Substitutions in an antibody against a Nocardioides Hpt domain-containing protein

The target is an Hpt domain-containing protein from Nocardioides: MTAIPGGTSAVDTAVLDDLGRQLGAREEAEEILQMLLDSLEERLRALLQAERDGDAEVLRRVAHSLRSTSYQMGSVVLAGAAGRVEQGQADAESVLPVARAAEAEWRAWLAG

The starting antibody Fv, numbered sequentially along each chain (H: for heavy, L: for light, with target residues unprefixed), is: VH: QVQLVQSGAEVKKPGSSVKVSCKASGGLFRFFIISWVRQAPGQGLEWMGGILSILDMTNYAQKFQGRVTITADESTSTAYMELSSLRSEDTAVYYCARSLLAPSSDNAVVWGQGTTVTVSS VL: QSVLTQPPSVSEAPRQRVTISCSGSSSNFGDYDVNWYQQLPGKAPKLLIYYNNYRLSGVSDRFSGSKSGTSASLAISGLQSEDEADYYCAAQERYSIPMVFGGGTQLTVL

Computed backbone of the complex, before any changes:
């Protein structure tokens, strides 16, 4: 039986650690993650704007991009939230609290 | 060792398009920036654009905005550069290059062998 | 967009030292990391120096890079005839895809 550490995690940091090992240095994973974080606000803004505009094709593309990048950087939870928006099952605003949680955990990994 | 292998030379007419491929070996394709750089005969190096597929990010030099499209296929570890509305001044050698992100790595920037594109009537 | 200025040509005698400059037109040049490339006649460019002053493994220690807040330099000591080439600086803002090349410097060893 595998015990889950206390609390629910928005980011699986083992994915980030493994990325660093695959790339040969933690710093390579840090650079990629920093680029994601620097773009995150714009990605969220684009998602909200596409929904406000009623532009279903742009909404789907932006949600898909966020889902894929979140999954690859260790946030299955944020990828899931973005996926529900992509599939028309949730409003774009539903992504925001999950994105804030993932952002905090991603920044903690960068610091540590 | 990582290698970038580009598609072969092309001769094109003005007004047409060219699509050059750049296949990477060595794995981890989605984690590196693939840049496209060209060099016209007797001229310097000119960055055209780049892609980082893990983040679904592309950027283009302003000079080429609207004429260049850079894409990637992660399943084949291949990047593509398509340049449209070709003119004679687009005659050049086109290189792809894989970029390092962090200084603590001894990994080198790796260049493809170059693809000569000749635009003539 | 930044423009990188290099002297079009430099020359120096064998066994001497030469420095090739690279200066940015942007006031924020200090935020950029600089690479240096050697291009021998008829060949693809070859990386020598990355991240301002890190020498690529296998590159002779006669090559060194440096950067101030306003410019970068490539120094070559102990000049040899095989060092005759074009040299390019390239700059990239950290955590960014865009980059820019200098115009290139033709080195002649007299």
């Amino acid at each position: 039986m595998t015990a889950i550490p206390g609390g629910t995690s928005a980011v699986d940091t083992a994915v980030l650690d493994d990325l660093g090992r695959q790339l040969g240095a933690r710093e390579e994973a840090e650079e990629i993650l920093q680029m994601l974080l620097d773009s995150l606000e714009e990605r969220l803004r684009a998602l909200l704007q596409a929904e406000r505009d009623g532009d279903a094709e742009v909404l789907r593309r932006v949600a898909h991009s966020l889902r894929s990048t979140s999954y690859q950087m260790g946030s299955v939870v944020l990828a899931g939230a973005a996926g529900r928006v992509e599939q028309g099952q949730a409003d774009a605003e539903s992504v925001l609290p999950v994105a804030r949680a993932a952002e905090a955990e991603w920044r903690a990994w960068l610091a540590g | 060792q990582v290698q970038l292998v580009q598609s072969g030379a092309e001769v094109k007419k003005p007004g047409s398009s060219v699509k050059v491929s750049c296949k990477a070996s060595g794995g981890l394709f989605r984690f590196f920036i693939i840049s496209w750089v060209r060099q016209a005969p007797g001229q310097g190096l000119e960055w055209m654009g780049g892609i980082l597929s893990i983040l679904d990010m592309t950027n283009y030099a302003q000079k080429f905005q609207g004429r260049v499209t850079i894409t990637a296929d992660e399943s084949t570890s291949t990047a593509y550069m398509e340049l449209s509305s070709l003119r004679s001044e687009d005659t050049a050698v086109y290189y792809c290059a894989r970029s390092l992100l962090a200084p603590s790595s001894d990994n080198a920037v790796v260049w493809g062998q170059g693809t000569t594109v000749t635009v003539s009537s | 967009q930044s423009v990188l200025t290099q002297p079009p040509s430099v020359s120096e005698a064998p066994r001497q030292r030469v420095t090739i400059s690279c200066s940015g037109s942007s006031s924020n040049f200090g935020d950029y990391d600089v690479n240096w490339y050697q291009q021998l006649p008829g060949k693809a460019p070859k990386l020598l120096i990355y991240y301002n002053n890190y020498r690529l493994s296998g590159v002779s220690d006669r090559f060194s890079g440096s950067k101030s807040g306003t410019s970068a330099s490539l120094a070559i000591s102990g000049l040899q005839s095989e060092d005759e080439a074009d040299y390019y600086c390239a700059a990239q803002e950290r955590y960014s895809i865009p980059m820019v090349f200098g115009g290139g410097t033709q080195l002649t060893v007299l």

Every structure and every change in binding described here is a computed prediction, not a measurement.

The first candidate, H:Ile54Thr, is computed to be strongly unfavorable. In the starting design this CDR-H2 isoleucine rests against the target's Gln72, and with threonine the antibody cannot be placed reliably on the target. Threonine keeps the branched shape but is smaller and carries a hydroxyl, which suggests that the position needs a nonpolar side chain.

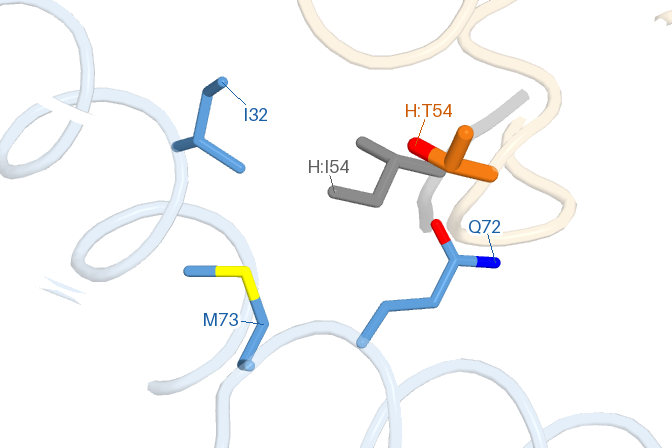
H:Ile54Thr is overlaid on the earlier pose, with the old side chain gray, the new one orange, and target residues Ile32, Gln72 and Met73 blue. These views use one predicted model apiece and draw its polar contacts as dashes; some don't hold up in repeat predictions, and the text doesn't count them.

L:Tyr95Asp, in CDR-L3, performs about as well as the start in silico and is not kept. Tyrosine lies against Glu31 and Gln34, whereas aspartate gives up that packing and puts a negative charge near Glu31. Elsewhere, H:Leu101 gains Met35 while H:Leu28 and H:Phe32 lose Leu23. The contacts do not explain why the likely repulsion costs so little.

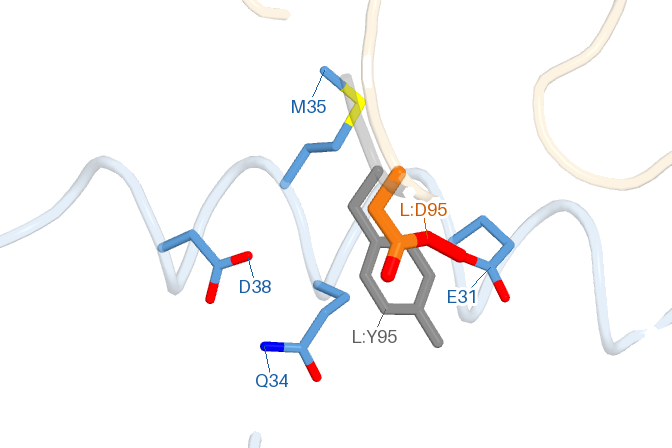
L:Tyr95Asp is shown with target residues Glu31, Gln34, Met35 and Asp38.

H:Leu55Phe underperforms by a wide margin in silico. This CDR-H2 leucine nestles among Ile32, Met35, Leu36 and Thr69, and its backbone hydrogen-bonds to Arg43. Phenylalanine yields no trustworthy pose, perhaps because a rigid ring suits this largely hydrophobic patch less well than a smaller aliphatic chain.

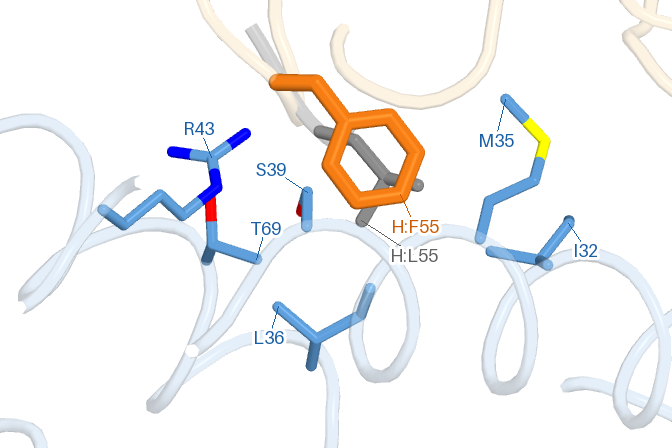
H:Leu55Phe is shown among target residues Ile32, Met35, Leu36, Arg43 and Thr69.

The CDR-H1 pair H:Leu28Ile + H:Phe31Asp is computed to be highly unfavorable. Originally H:Leu28 touches Gln22 and Leu23, and H:Phe31 covers Leu19, Leu23 and Ile32; afterward the binding geometry is uncertain. Bringing a carboxylate to that nonpolar surface is the likelier problem, although neither substitution is tested alone.

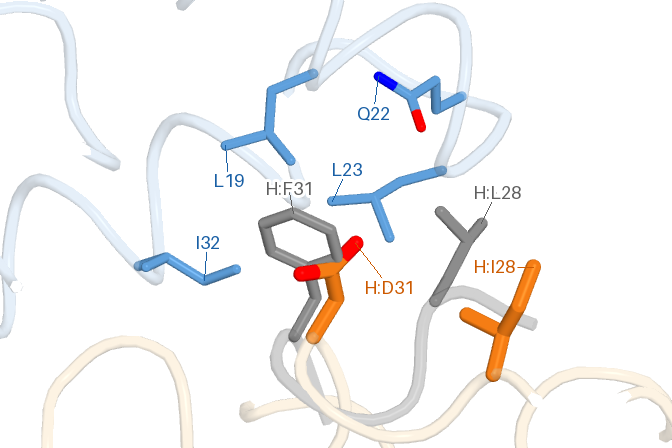
H:Leu28Ile + H:Phe31Asp is overlaid on the earlier pose beside target residues Leu19, Gln22, Leu23 and Ile32.

With L:Arg94Ser + L:Tyr95Trp, the candidate greatly underperforms in silico. L:Arg94 only grazes Glu31, and serine makes no lasting contact, while tryptophan keeps the tyrosine's partners, Glu31 and Gln34. CDR-H3 even gains contacts with Glu28, Glu31 and Met35, though H:Phe32 loses Leu23. Removing a positive charge near an acidic surface may matter, but the contacts alone do not account for so large a drop.

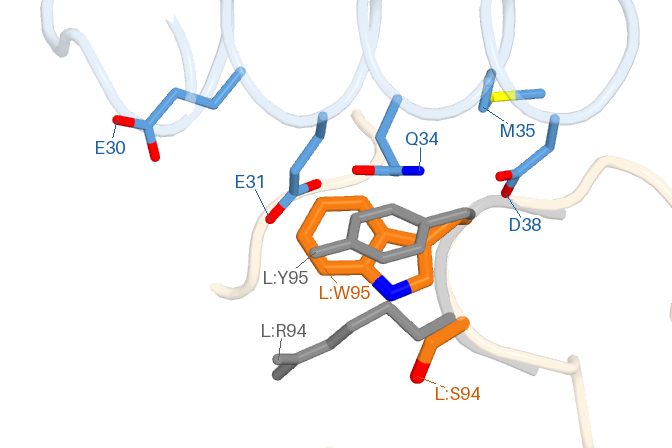
L:Arg94Ser + L:Tyr95Trp is shown with target residues Glu30, Glu31, Gln34, Met35 and Asp38.

H:Ala102Arg is computed to be favorable and replaces the start as the incumbent. The CDR-H3 alanine sits against Glu27 and Glu28, whereas arginine reaches Glu31, lying along it and forming a salt bridge. H:Leu100 also picks up Glu28 and H:Leu101 picks up Met35, while H:Leu28 and H:Phe32 let go of Leu23. The gain belongs to this one substitution, plausibly because a long, positive side chain complements the acidic helix.

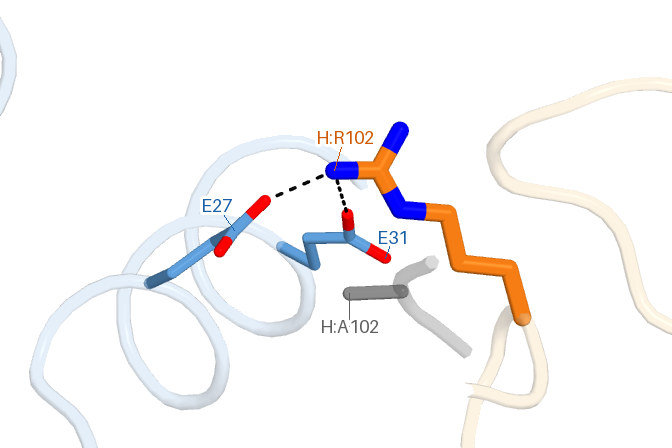
H:Ala102Arg is shown near target residues Glu27 and Glu31, with the earlier binder overlaid on the new pose.

H:Phe31Ile + H:Leu100Arg + L:Tyr95Trp is computed to be roughly neutral, so the incumbent stays. Isoleucine holds Leu23 but not Leu19 or Ile32, and the light chain loses Gln34 and Met35. In return, H:Arg100 replaces packing against Glu28 with a salt bridge and hydrogen-bonds to the Leu23 backbone, while H:Ile54 reaches Leu19 and H:Leu101 reaches Ile32. Gains and losses may cancel.

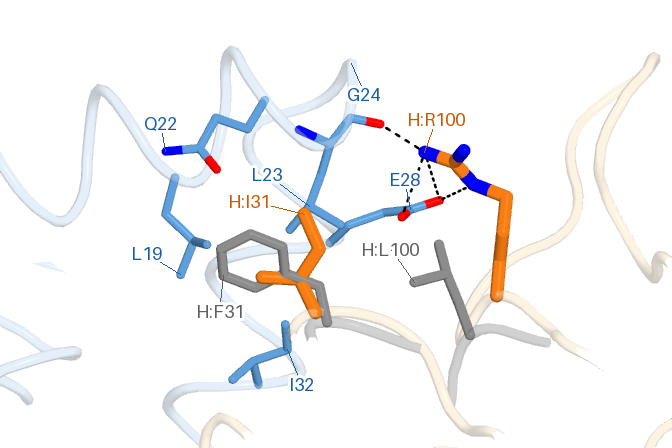
H:Phe31Ile + H:Leu100Arg is shown with target residues Leu19, Leu23, Glu28 and Ile32.

H:Leu28Thr + H:Phe31Arg + H:Asp56Leu underperforms the incumbent in silico. Threonine loses Gln22, arginine retains only Leu23 from the phenylalanine's patch, and leucine still touches Ser65 but cannot make the aspartate's hydrogen bond. CDR-H3 also sheds packing against Glu28 and Glu31. New contacts with Leu19, Gln22 and Thr69 apparently do not compensate, and the blame cannot be assigned to one substitution.

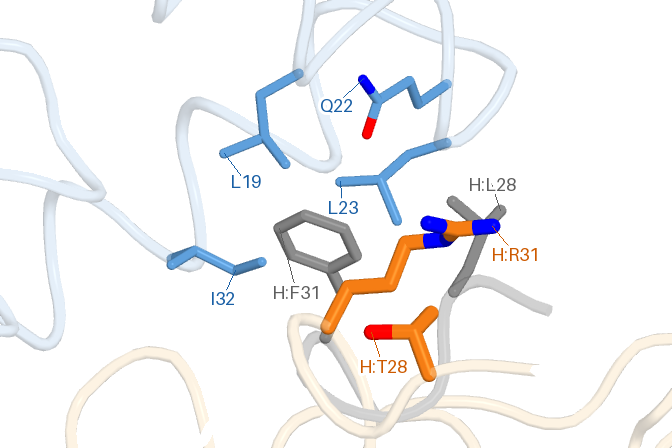
H:Leu28Thr + H:Phe31Arg is shown with target residues Leu19, Gln22, Leu23 and Ile32.

For H:Ile54Gln + H:Arg102Tyr + L:Tyr95Thr, the computed effect is very unfavorable. No dependable pose emerges, so only the old contacts offer clues. The candidate replaces the isoleucine lying against Gln72 and Met73, removes the charge paired with Glu31, and shrinks the side chain covering Glu31 and Gln34. Any of these could contribute.

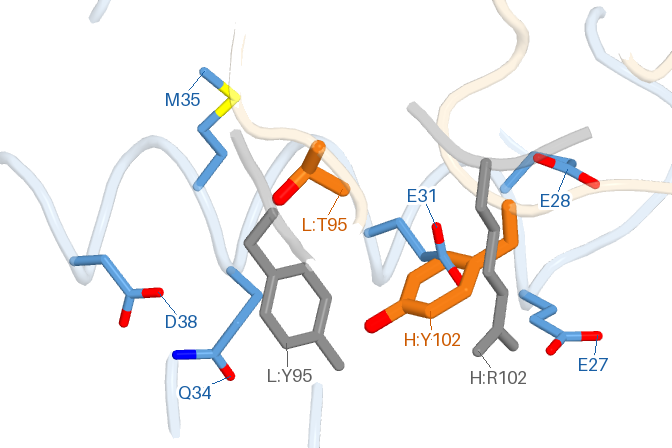
H:Arg102Tyr + L:Tyr95Thr is overlaid on the earlier pose near target residues Glu27, Glu28, Glu31 and Gln34.

H:Leu55Ile + L:Arg94Val is computed to be unfavorable. Isoleucine keeps Met35, Leu36 and the backbone bond to Arg43, but trades Ile32 for Thr69. Neither residue at L:94 contacts the target consistently. Branching closer to the backbone may fit the hydrophobic patch less well, or the lost arginine may have supplied longer-range attraction.

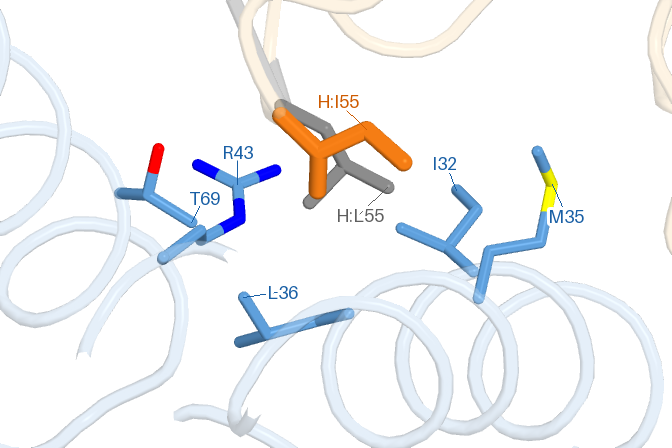
H:Leu55Ile is shown among target residues Ile32, Met35, Leu36, Arg43 and Thr69.

In silico, H:Leu55Phe + L:Ile97Met heavily underperforms the incumbent. The ring keeps the leucine's contacts and adds Thr69, but methionine only brushes Met35, where isoleucine was packed. H:Arg30 and H:Asp56 lose their hydrogen bonds to Gln72 and Ser65, and H:Phe31 loses Leu23, although H:Phe32 gains Leu23 and the H:Ile54 backbone bonds to Thr69. Since phenylalanine also fares poorly alone, its bulk may be disturbing its neighbors.

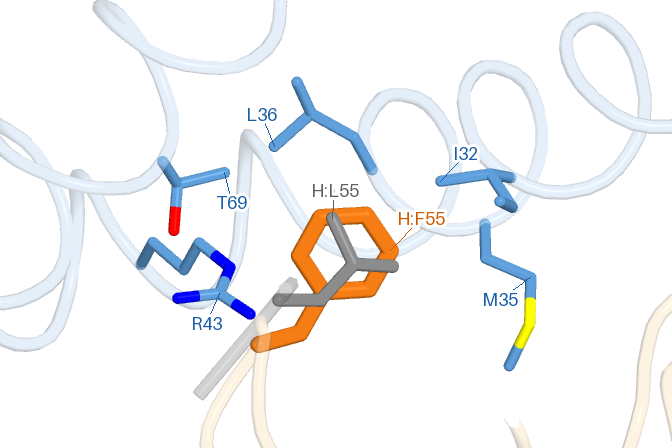
H:Leu55Phe is shown with target residues Ile32, Met35, Leu36, Arg43 and Thr69.

H:Leu101Pro + L:Tyr95Leu outperforms the incumbent in silico, and both substitutions are carried forward with H:Arg102. Proline keeps Met35 but gives up Glu31, leucine preserves the tyrosine's contacts with Glu31 and Gln34, and L:Ile97 slips off Met35. With no contact added, the reason is unclear. Proline might stiffen CDR-H3 in a useful shape, but its effect cannot be separated from the leucine's.

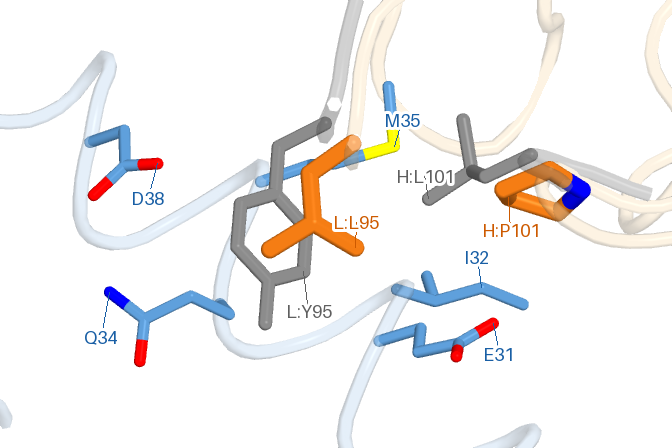
H:Leu101Pro + L:Tyr95Leu is shown with target residues Glu31, Ile32, Gln34 and Met35.

H:Ile54Val + H:Ser104Leu + L:Tyr54Lys is computed to be favorable, and all three enter the incumbent. Valine stays against Gln72 and adds a backbone hydrogen bond to Thr69. Where serine hardly reaches Glu28, H:Leu104 lies across Glu27 and Glu28 and bonds to Glu28 through its backbone. L:54, in CDR-L2, has no persistent contact before or after. H:Phe32 and H:Leu100 gain Leu23, and the L:Leu95 backbone bonds to Glu31, while H:Arg102 loses its salt bridge and H:Asn107 its bond to the Leu23 backbone. Broader packing and new backbone bonds may outweigh those losses, but no substitution can be credited alone.

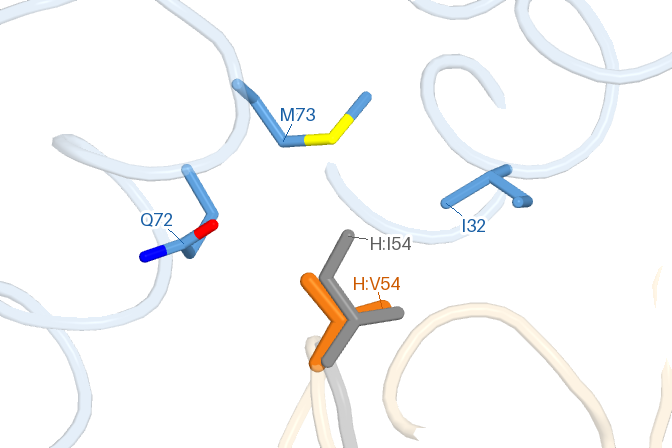
H:Ile54Val is shown with target residues Ile32, Gln72 and Met73.

H:Arg30Pro leaves predicted binding essentially unchanged and is not adopted. The CDR-H1 arginine leans on Gln72 and hydrogen-bonds to it, whereas proline makes only glancing contact. That bond therefore seems to contribute little, as is common where water can supply an alternative partner.

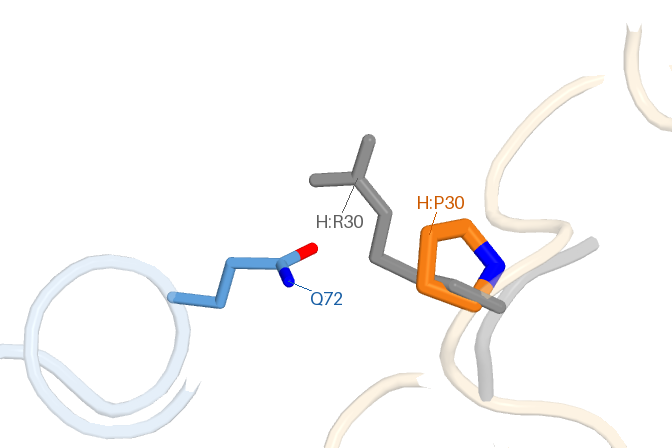
H:Arg30Pro is shown beside target residue Gln72.

The best design overall carries H:Ile54Val + H:Leu101Pro + H:Ala102Arg + H:Ser104Leu + L:Tyr54Lys + L:Tyr95Leu. It far outperforms the start in silico, and its interface is predicted with confidence.

Its sequence is: VH: QVQLVQSGAEVKKPGSSVKVSCKASGGLFRFFIISWVRQAPGQGLEWMGGILSVLDMTNYAQKFQGRVTITADESTSTAYMELSSLRSEDTAVYYCARSLPRPLSDNAVVWGQGTTVTVSS VL: QSVLTQPPSVSEAPRQRVTISCSGSSSNFGDYDVNWYQQLPGKAPKLLIYYNNKRLSGVSDRFSGSKSGTSASLAISGLQSEDEADYYCAAQERLSIPMVFGGGTQLTVL

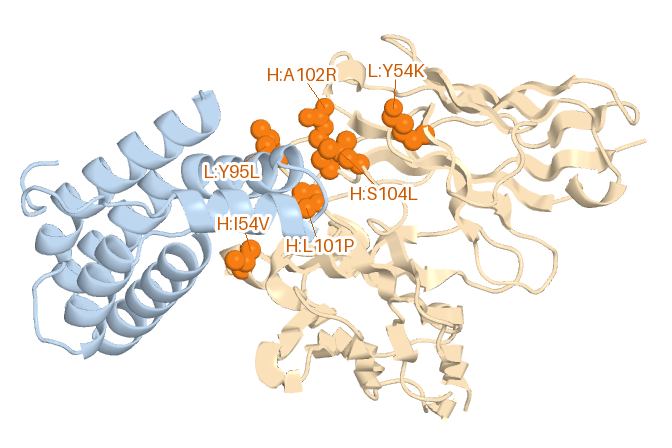
The final complex is shown with the target pale blue, the binder pale orange, and side chains that differ from the start as orange spheres.

Against this target, the predictions favor a closely fitted nonpolar core. Leucine at H:55 meets Ile32, Met35 and Leu36, phenylalanine at H:31 covers Leu19, Leu23 and Ile32, and valine or isoleucine at H:54 sits against Gln72. H:Leu52, H:Met57, H:Pro101 and L:Leu95 gather around Met35, and H:Asp56 hydrogen-bonds to Ser65.

Along the acidic stretch of Glu27, Glu28 and Glu31, they favor packing combined with positive charge. Arginine at H:102 is the only gain isolated by a single substitution, and the best design also has leucines at H:100 and H:104, with L:Arg94 forming a salt bridge to Glu31. H:30 and L:95 appear more tolerant of change. The predictions argue against a phenylalanine ring at H:55 and a polar side chain at H:54. More tentatively, because the evidence comes from combined substitutions, they also disfavor a charge at H:31 and the removal of L:Arg94.